Fitting a minibinder to a Fusarium Kp4 protein

An arginine on a surface loop, just ahead of a short glycine-serine-glycine stretch, is the landmark of this binding site. It belongs to our target, a killer toxin Kp4 domain-containing protein from the Fusarium fujikuroi species complex. Facing it is a three-helix minibinder of 66 residues. Every structure and binding outcome here comes from computation rather than experiment.

The target sequence: MHFSSSIVLFASTVAGLGINCRGSGLCNLSFGPSIQNIQDQIGNMIADGQGDRFFGDGAQVACTSGDAGSICAFFQSGASGTANDAFHYMQEIIDHGCKLCGSVPTQPGNNVANGQLTVNAVSKPCCEGTCHC

The starting binder: QNLEKFSKDELLEMISELDDMMAELVGLPPFHKGKPELFEKAKKLSKAKIIQIYEAEKAEVDALLA

Modelled complex:
């Protein structure tokens, strides 16, 4: 058995990265907070009536910080959505078992290259601490 | 292996290179664009801790290349 791109008619041979827990090495040093803390902030946005607030490609939705840096949720690879959408995608990443960083496809086909909600380390978080943008 | 010879700045650069390799290997966009400020807060860590980050990510990258 082999996963390969050499047989184009073999429907399961096109490899793309689906839902995953990958991210920067600095994800391991966000210290203390978890991906759940980020989803909780999105939940606060929704409870405050901002569920339909729109976030474009690259716009940060919510963050959590440790002493070594911040991780934030944002849409990536052409994806966009509302706070409600982001909450749903965060649940998928959490259900997959990710603790700190990860990505989930926003389009059919289980390939994050076609659009994703991602949690990853960022150089300039929208806010310090555990917070929503 | 003998990572104690490197400065913190050199080790953070090496972590940045592993981030780039990881993203390319798994088909993610670059995690950063060579932005040194991503590592600004990490410079406050001990060298021993920075080495631990490097070793963990290096092991993950090596597993993907195997």
């Amino acid at each position: 058995m082999h996963f390969s791109s050499s047989i184009v008619l073999f429907a399961s041979t096109v490899a793309g990265l689906g839902i995953n827990c990958r991210g920067s090495g600095l994800c391991n040093l966000s210290f203390g907070p978890s991906i759940q803390n980020i989803q909780d902030q999105i939940g606060n946005m929704i409870a405050d009536g901002q569920g339909d607030r729109f976030f474009g490609d690259g716009a940060q939705v919510a963050c959590t910080s440790g002493d070594a840096g911040s991780i934030c949720a944002f849409f990536q690879s052409g994806a966009s959505g509302t706070a409600n959408d982001a909450f749903h995608y965060m649940q998928e990443i959490i259900d997959h078992g990710c603790k700190l960083c990860g990505s989930v496809p926003t389009q059919p086909g289980n390939n994050v290259a076609n659009g994703q909600l991602t949690v990853n380390a960022v150089s300039k978080p929208c806010c310090e601490g555990t917070c929503h943008c | 292996q003998n990572l104690e010879k490197f400065s913190k700045d050199e080790l953070l650069e090496m972590i940045s290179e592993l981030d780039d390799m990881m993203a390319e290997l798994v088909g993610l966009p670059p995690f950063h664009k060579g932005k040194p400020e991503l590592f600004e807060k990490a410079k406050k860590l001990s060298k021993a801790k920075i080495i631990q980050i490097y070793e963990a990510e290096k092991a993950e990258v090596d597993a993907l290349l195997a």

Each variant makes one replacement in the parent, the best design so far, and is compared with it.

We begin with leucine in place of Asp19, a residue on the binder's first helix that hydrogen-bonds to target Ser24 and the backbone of Gly25. Predicted engagement of the target wanes sharply. The variant has no reliable bound position, probably because leucine cannot make either hydrogen bond.

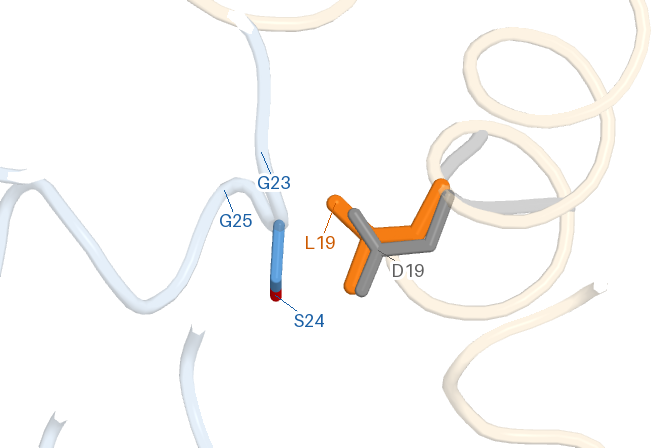
Leucine (orange) in place of Asp19 (gray), with the variant laid onto the parent's pose beside target Gly23, Ser24 and Gly25 (blue). Each close-up shows one of several predicted models, with close polar atoms joined by dashes; the text goes by what most predictions agree on, which may be fewer bonds.

Next is asparagine in place of Phe31, whose ring reaches from a binder loop to target Gly23, Ser24 and Asn120. The calculation suggests far poorer binding. No convincing complex emerges, and a small polar amide is presumably a poor substitute for a broad aromatic face.

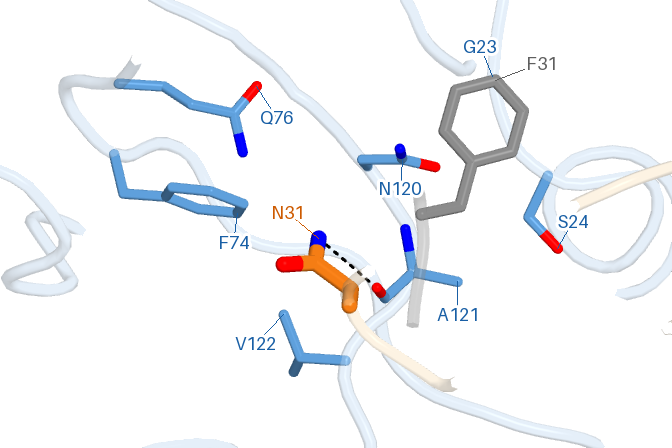
Asparagine in place of Phe31, near target Gly23, Ser24 and Asn120.

In the same loop, serine goes in place of Pro29, which rests against target Gln76. This variant is predicted to be a much weaker binder. Its placement on the target is uncertain. Proline restricts the backbone, so losing it may loosen the loop that presents binder Phe31.

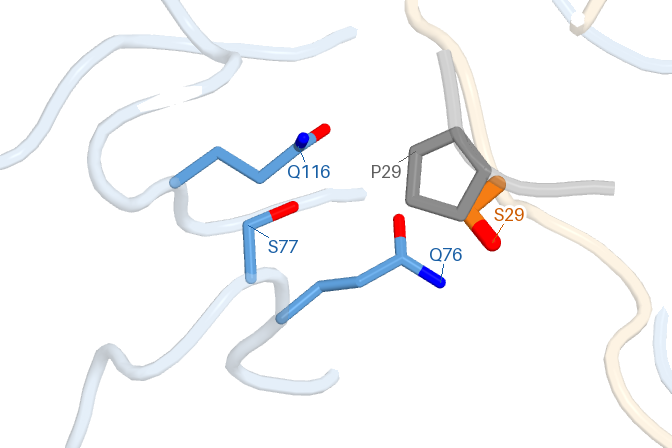
Serine in place of Pro29, near target Gln76, Ser77 and Gln116.

On the second helix comes phenylalanine in place of Lys41, which touches target Ala68 and Gly69 and forms a salt bridge with Glu128. Modelled binding suffers. The ring still meets both small residues, so the missing charge pair is the likely cost.

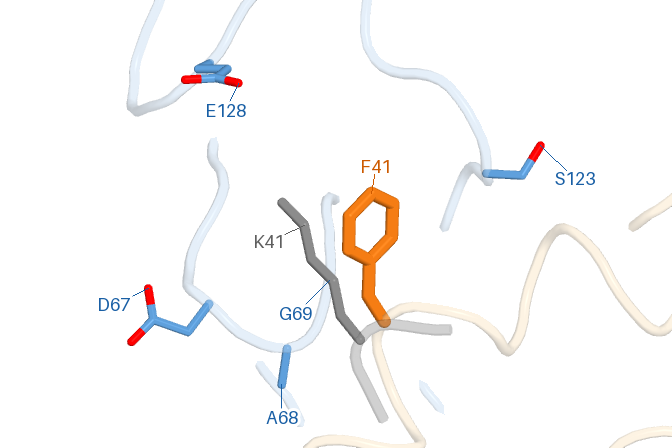
Phenylalanine in place of Lys41, near target Ala68, Gly69 and Glu128.

The third helix takes arginine in place of Glu57, which lies against target Gly25. Predicted affinity is roughly maintained, and the parent stays. The arginine hydrogen-bonds to the backbone of target Gly23, and binder Met22 and Leu28 settle against target Arg22. Contacts lost at target Leu26 and Leu29 may cancel those gains.

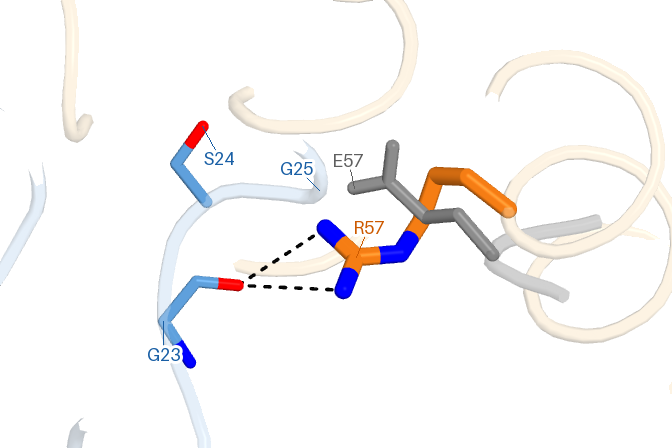
Arginine in place of Glu57, near target Gly23, Ser24 and Gly25.

Another variant has tyrosine in place of Glu57, the same neighbor of target Gly25. Computed engagement persists about unchanged, and glutamate is retained. Tyrosine keeps that contact, while binder Lys49 and Ile53 each lose one. The position seems to accept quite different side chains.

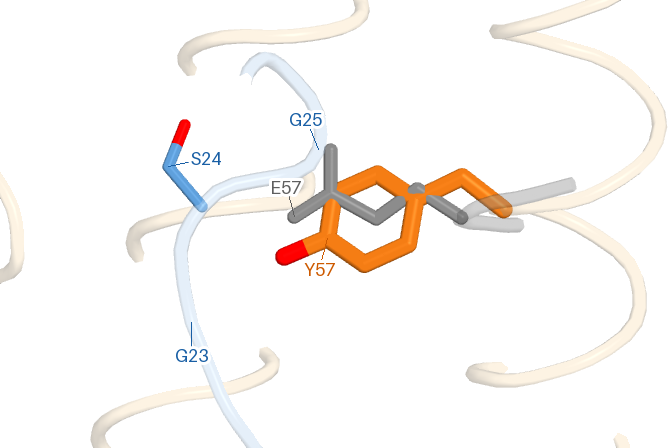
Tyrosine in place of Glu57, near target Gly23, Ser24 and Gly25.

Back on the first helix, aspartate goes in place of Val26, which nestles against target Leu17 and Arg22. The prediction points to poorer binding. Aspartate adds a salt bridge to that arginine, but binder Leu28, Pro29 and Phe31 each lose a contact. A charge beside the target's leucine may unsettle the adjoining binder loop.

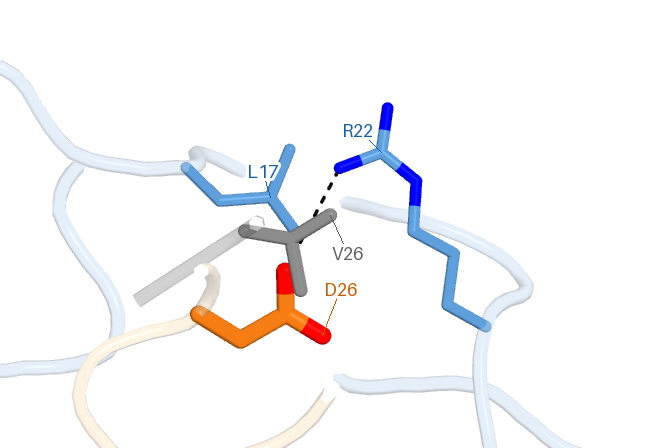
Aspartate in place of Val26, near target Leu17 and Arg22.

One helical turn away is aspartate in place of Met22, which only grazes target Arg22. The variant is expected to bind more weakly than its parent. A salt bridge to the arginine forms here too, while binder Lys49 leaves target Leu29. Since binder Glu60 already pairs with that arginine, a second acid may not repay the cost of shedding its water.

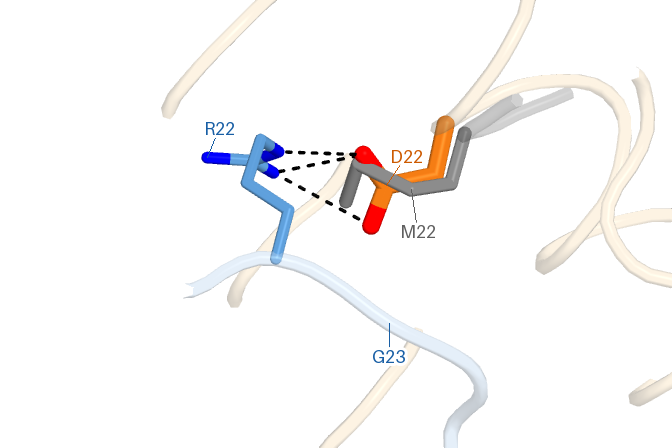
Aspartate in place of Met22, near target Arg22 and Gly23.

Now consider methionine in place of Leu38, which extends from the second helix to target Leu26, Ala121, Val122 and Ser123. Predicted binding improves, and this variant becomes the parent. Methionine touches the same residues, so the contacts alone do not explain the gain. Its flexible, unbranched chain may follow this largely nonpolar surface more closely.

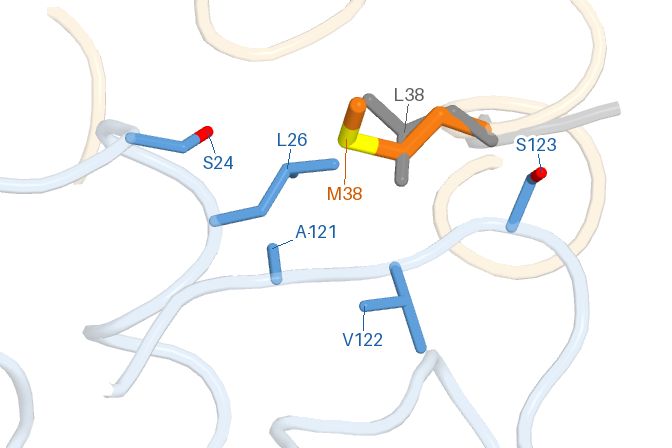
Methionine in place of Leu38, near target Leu26, Ala121, Val122 and Ser123.

The new parent receives phenylalanine in place of His32, a loop residue with no lasting hold on the target. Computed affinity worsens greatly. The ring reaches target Ser24, Leu26, Ala121 and Val122, and binder Glu57 gains a hydrogen bond to the backbone of target Gly25, though binder Leu28 leaves target Leu17. Perhaps the ring crowds a surface already served by binder Phe31 and Met38.

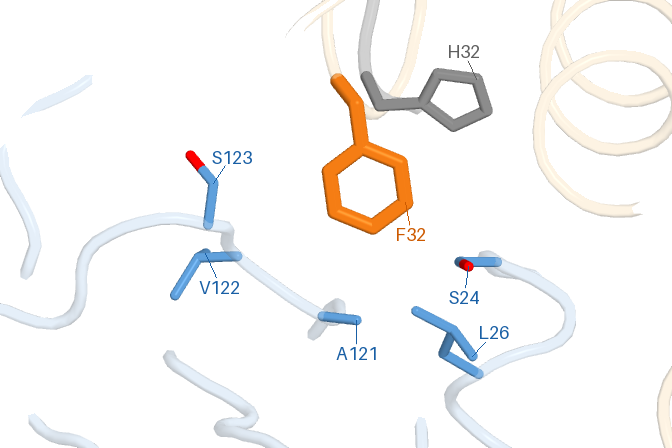
Phenylalanine in place of His32, near target Ser24, Leu26, Ala121 and Val122.

In the loop after the second helix, methionine stands in place of Leu45, which contacts target Leu29 and Ala68. Modelled engagement wanes. Both contacts survive, although binder Leu64 parts from target Arg22. Nothing in the local contacts accounts for the decline.

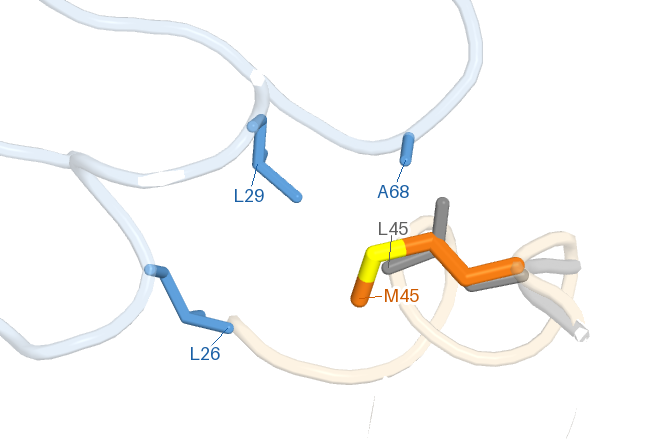
Methionine in place of Leu45, near target Leu26, Leu29 and Ala68.

Glutamine in place of Pro29 changes the residue leaning on target Gln76. The calculation suggests much poorer binding. Glutamine preserves that contact and adds a hydrogen bond to target Ser77, which hints that proline's effect on loop shape matters more than what it touches.

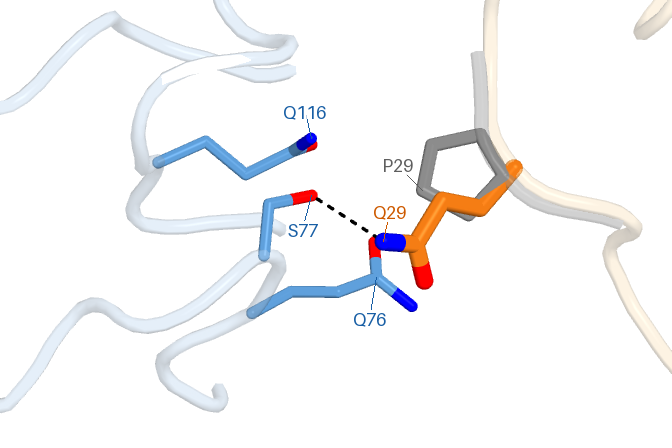
Glutamine in place of Pro29, near target Gln76, Ser77 and Gln116.

Next comes alanine in place of Val26, which in this parent touches target Leu17. The variant is predicted to be a stronger binder and becomes the parent, carrying Met38 with it. Alanine still meets that leucine, and their backbones now share a hydrogen bond. Binder Leu28 trades target Leu17 for Gln116, and binder Glu57 bonds to the backbone of target Gly25. A small, uncharged side chain probably lets the two main chains draw closer.

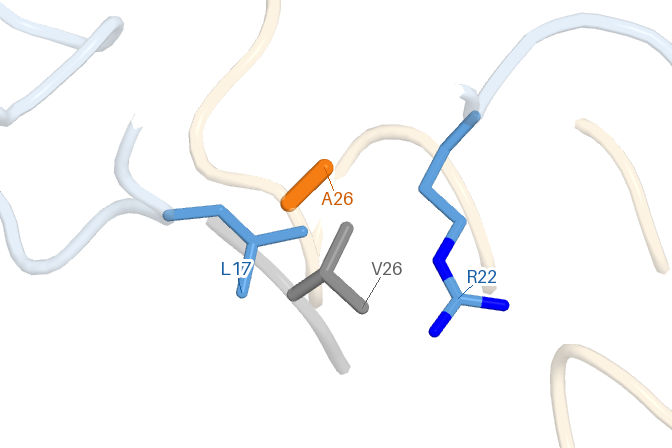
Alanine in place of Val26, near target Leu17 and Arg22.

With glutamate in place of Pro29, an acid takes over the spot against target Gln76. Predicted binding suffers badly. Glutamate keeps that contact and hydrogen-bonds to both the side chain and backbone of target Ser77. However, binder Ala26 loses its backbone bond, and binder Leu28 lifts away from target Val112 and Gln116. Again, the loop appears to need proline's rigidity.

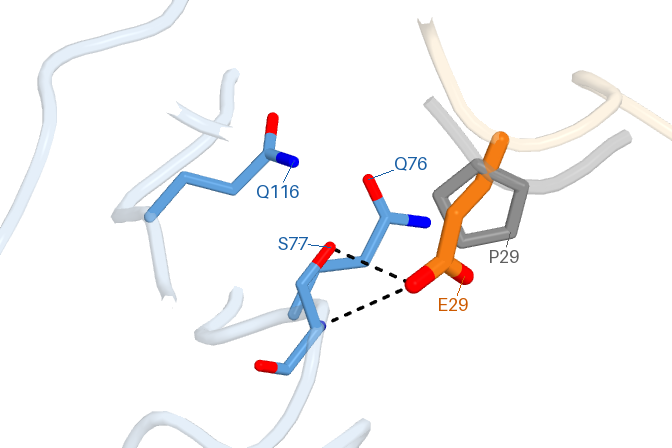
Glutamate in place of Pro29, near target Gln76, Ser77 and Gln116.

Next door, glutamate goes in place of Leu28, which sits against target Val112 and Gln116. Computed affinity falls steeply. Glutamate hydrogen-bonds to the glutamine but gives up leucine's packing. The backbone bond at binder Ala26 disappears, binder Phe31 shifts from target Gly23 toward Ala121, and binder Leu25 meets target Val14. A nonpolar side chain here likely helps seat the whole segment.

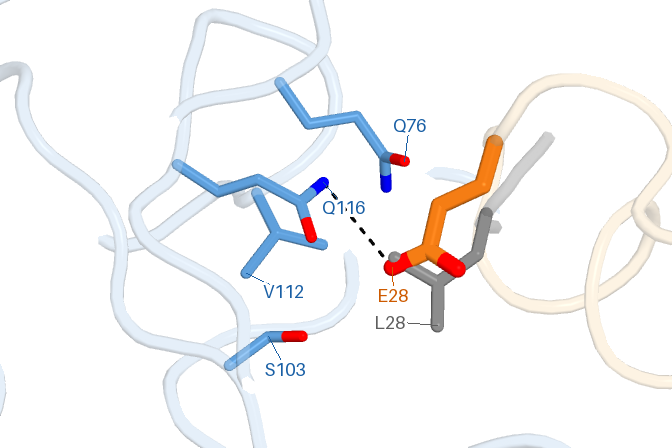
Glutamate in place of Leu28, near target Gln76, Ser103, Val112 and Gln116.

On the third helix comes arginine in place of Lys49, which in this parent hydrogen-bonds to target Ser30. Predicted engagement intensifies, making this variant the parent. Arginine keeps that bond, adds others to the side chain and backbone of target Asn28, and forms a salt bridge with target Asp67, although binder Lys41 leaves target Ala68. Its broad guanidinium group can probably span partners that lysine's single amine cannot reach together.

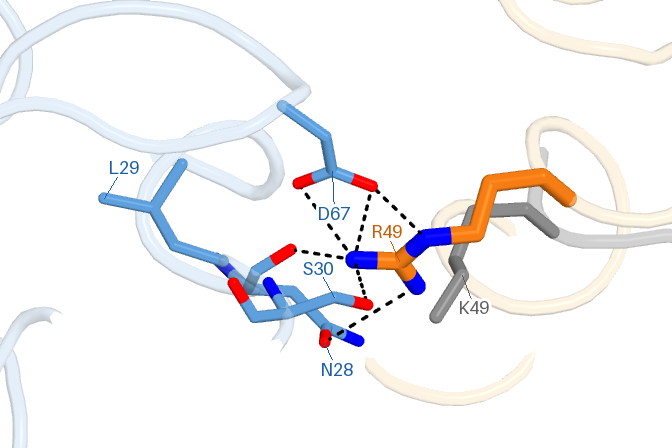
Arginine in place of Lys49, near target Asn28, Leu29, Ser30 and Asp67.

Then asparagine goes in place of Arg49, the partner of target Asn28, Ser30 and Asp67. The prediction indicates far poorer binding, so arginine stays. Asparagine makes no consistent target contact, and binder Ala26 loses its hold on target Leu17, even as binder Ala42 gains a backbone bond to target Ala68. The neutral amide is probably too short to sustain the network.

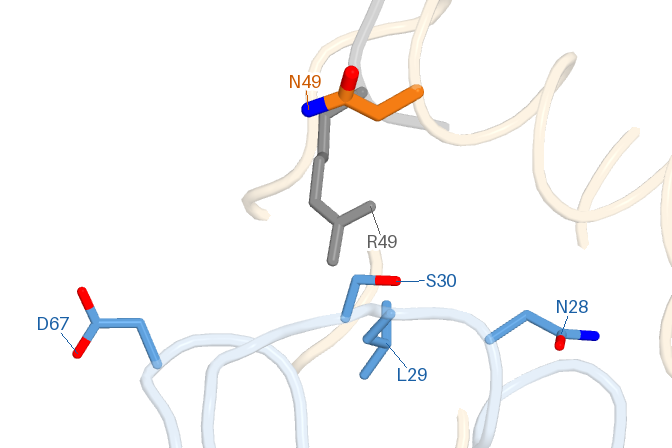
Asparagine in place of Arg49, near target Asn28, Leu29, Ser30 and Asp67.

The best design overall has alanine in place of Val26, methionine in place of Leu38 and arginine in place of Lys49. It is predicted to bind far better than the starting design, and its interface is modelled with confidence.

The final sequence: QNLEKFSKDELLEMISELDDMMAELAGLPPFHKGKPEMFEKAKKLSKARIIQIYEAEKAEVDALLA

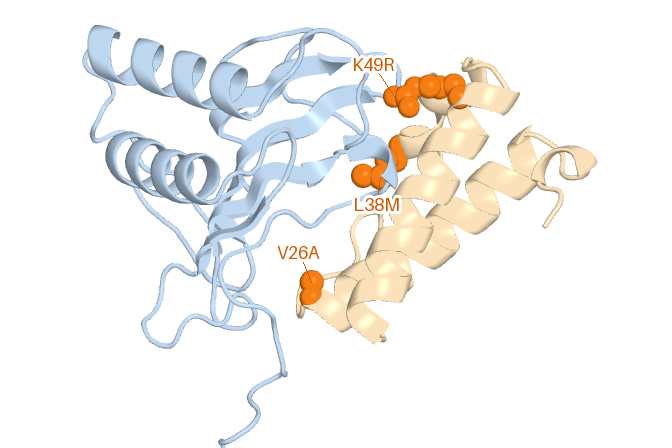
The final complex, with the target pale blue, the binder pale orange and the side chains that differ from the start as orange spheres.

For this target, the predictions favor a binder that meets the Gly23 to Gly25 stretch with a hydrogen-bonding aspartate at position 19 and an aromatic ring at 31. They favor a small alanine at 26 beside target Leu17, followed by a nonpolar leucine at 28 and a rigid proline at 29. A flexible methionine at 38 suits the patch around target Leu26 and Val122, and a long, positive arginine at 49 ties together target Asn28, Ser30 and Asp67. Binder Lys41 and Leu45 fare better than the alternatives tried, while position 57 is tolerant.

The same predictions argue against extra acids at binder positions 22 and 26, a bulky phenylalanine at 32, and polar replacements at 28 or 29, even when these offer the target a new salt bridge, more packing or another hydrogen bond.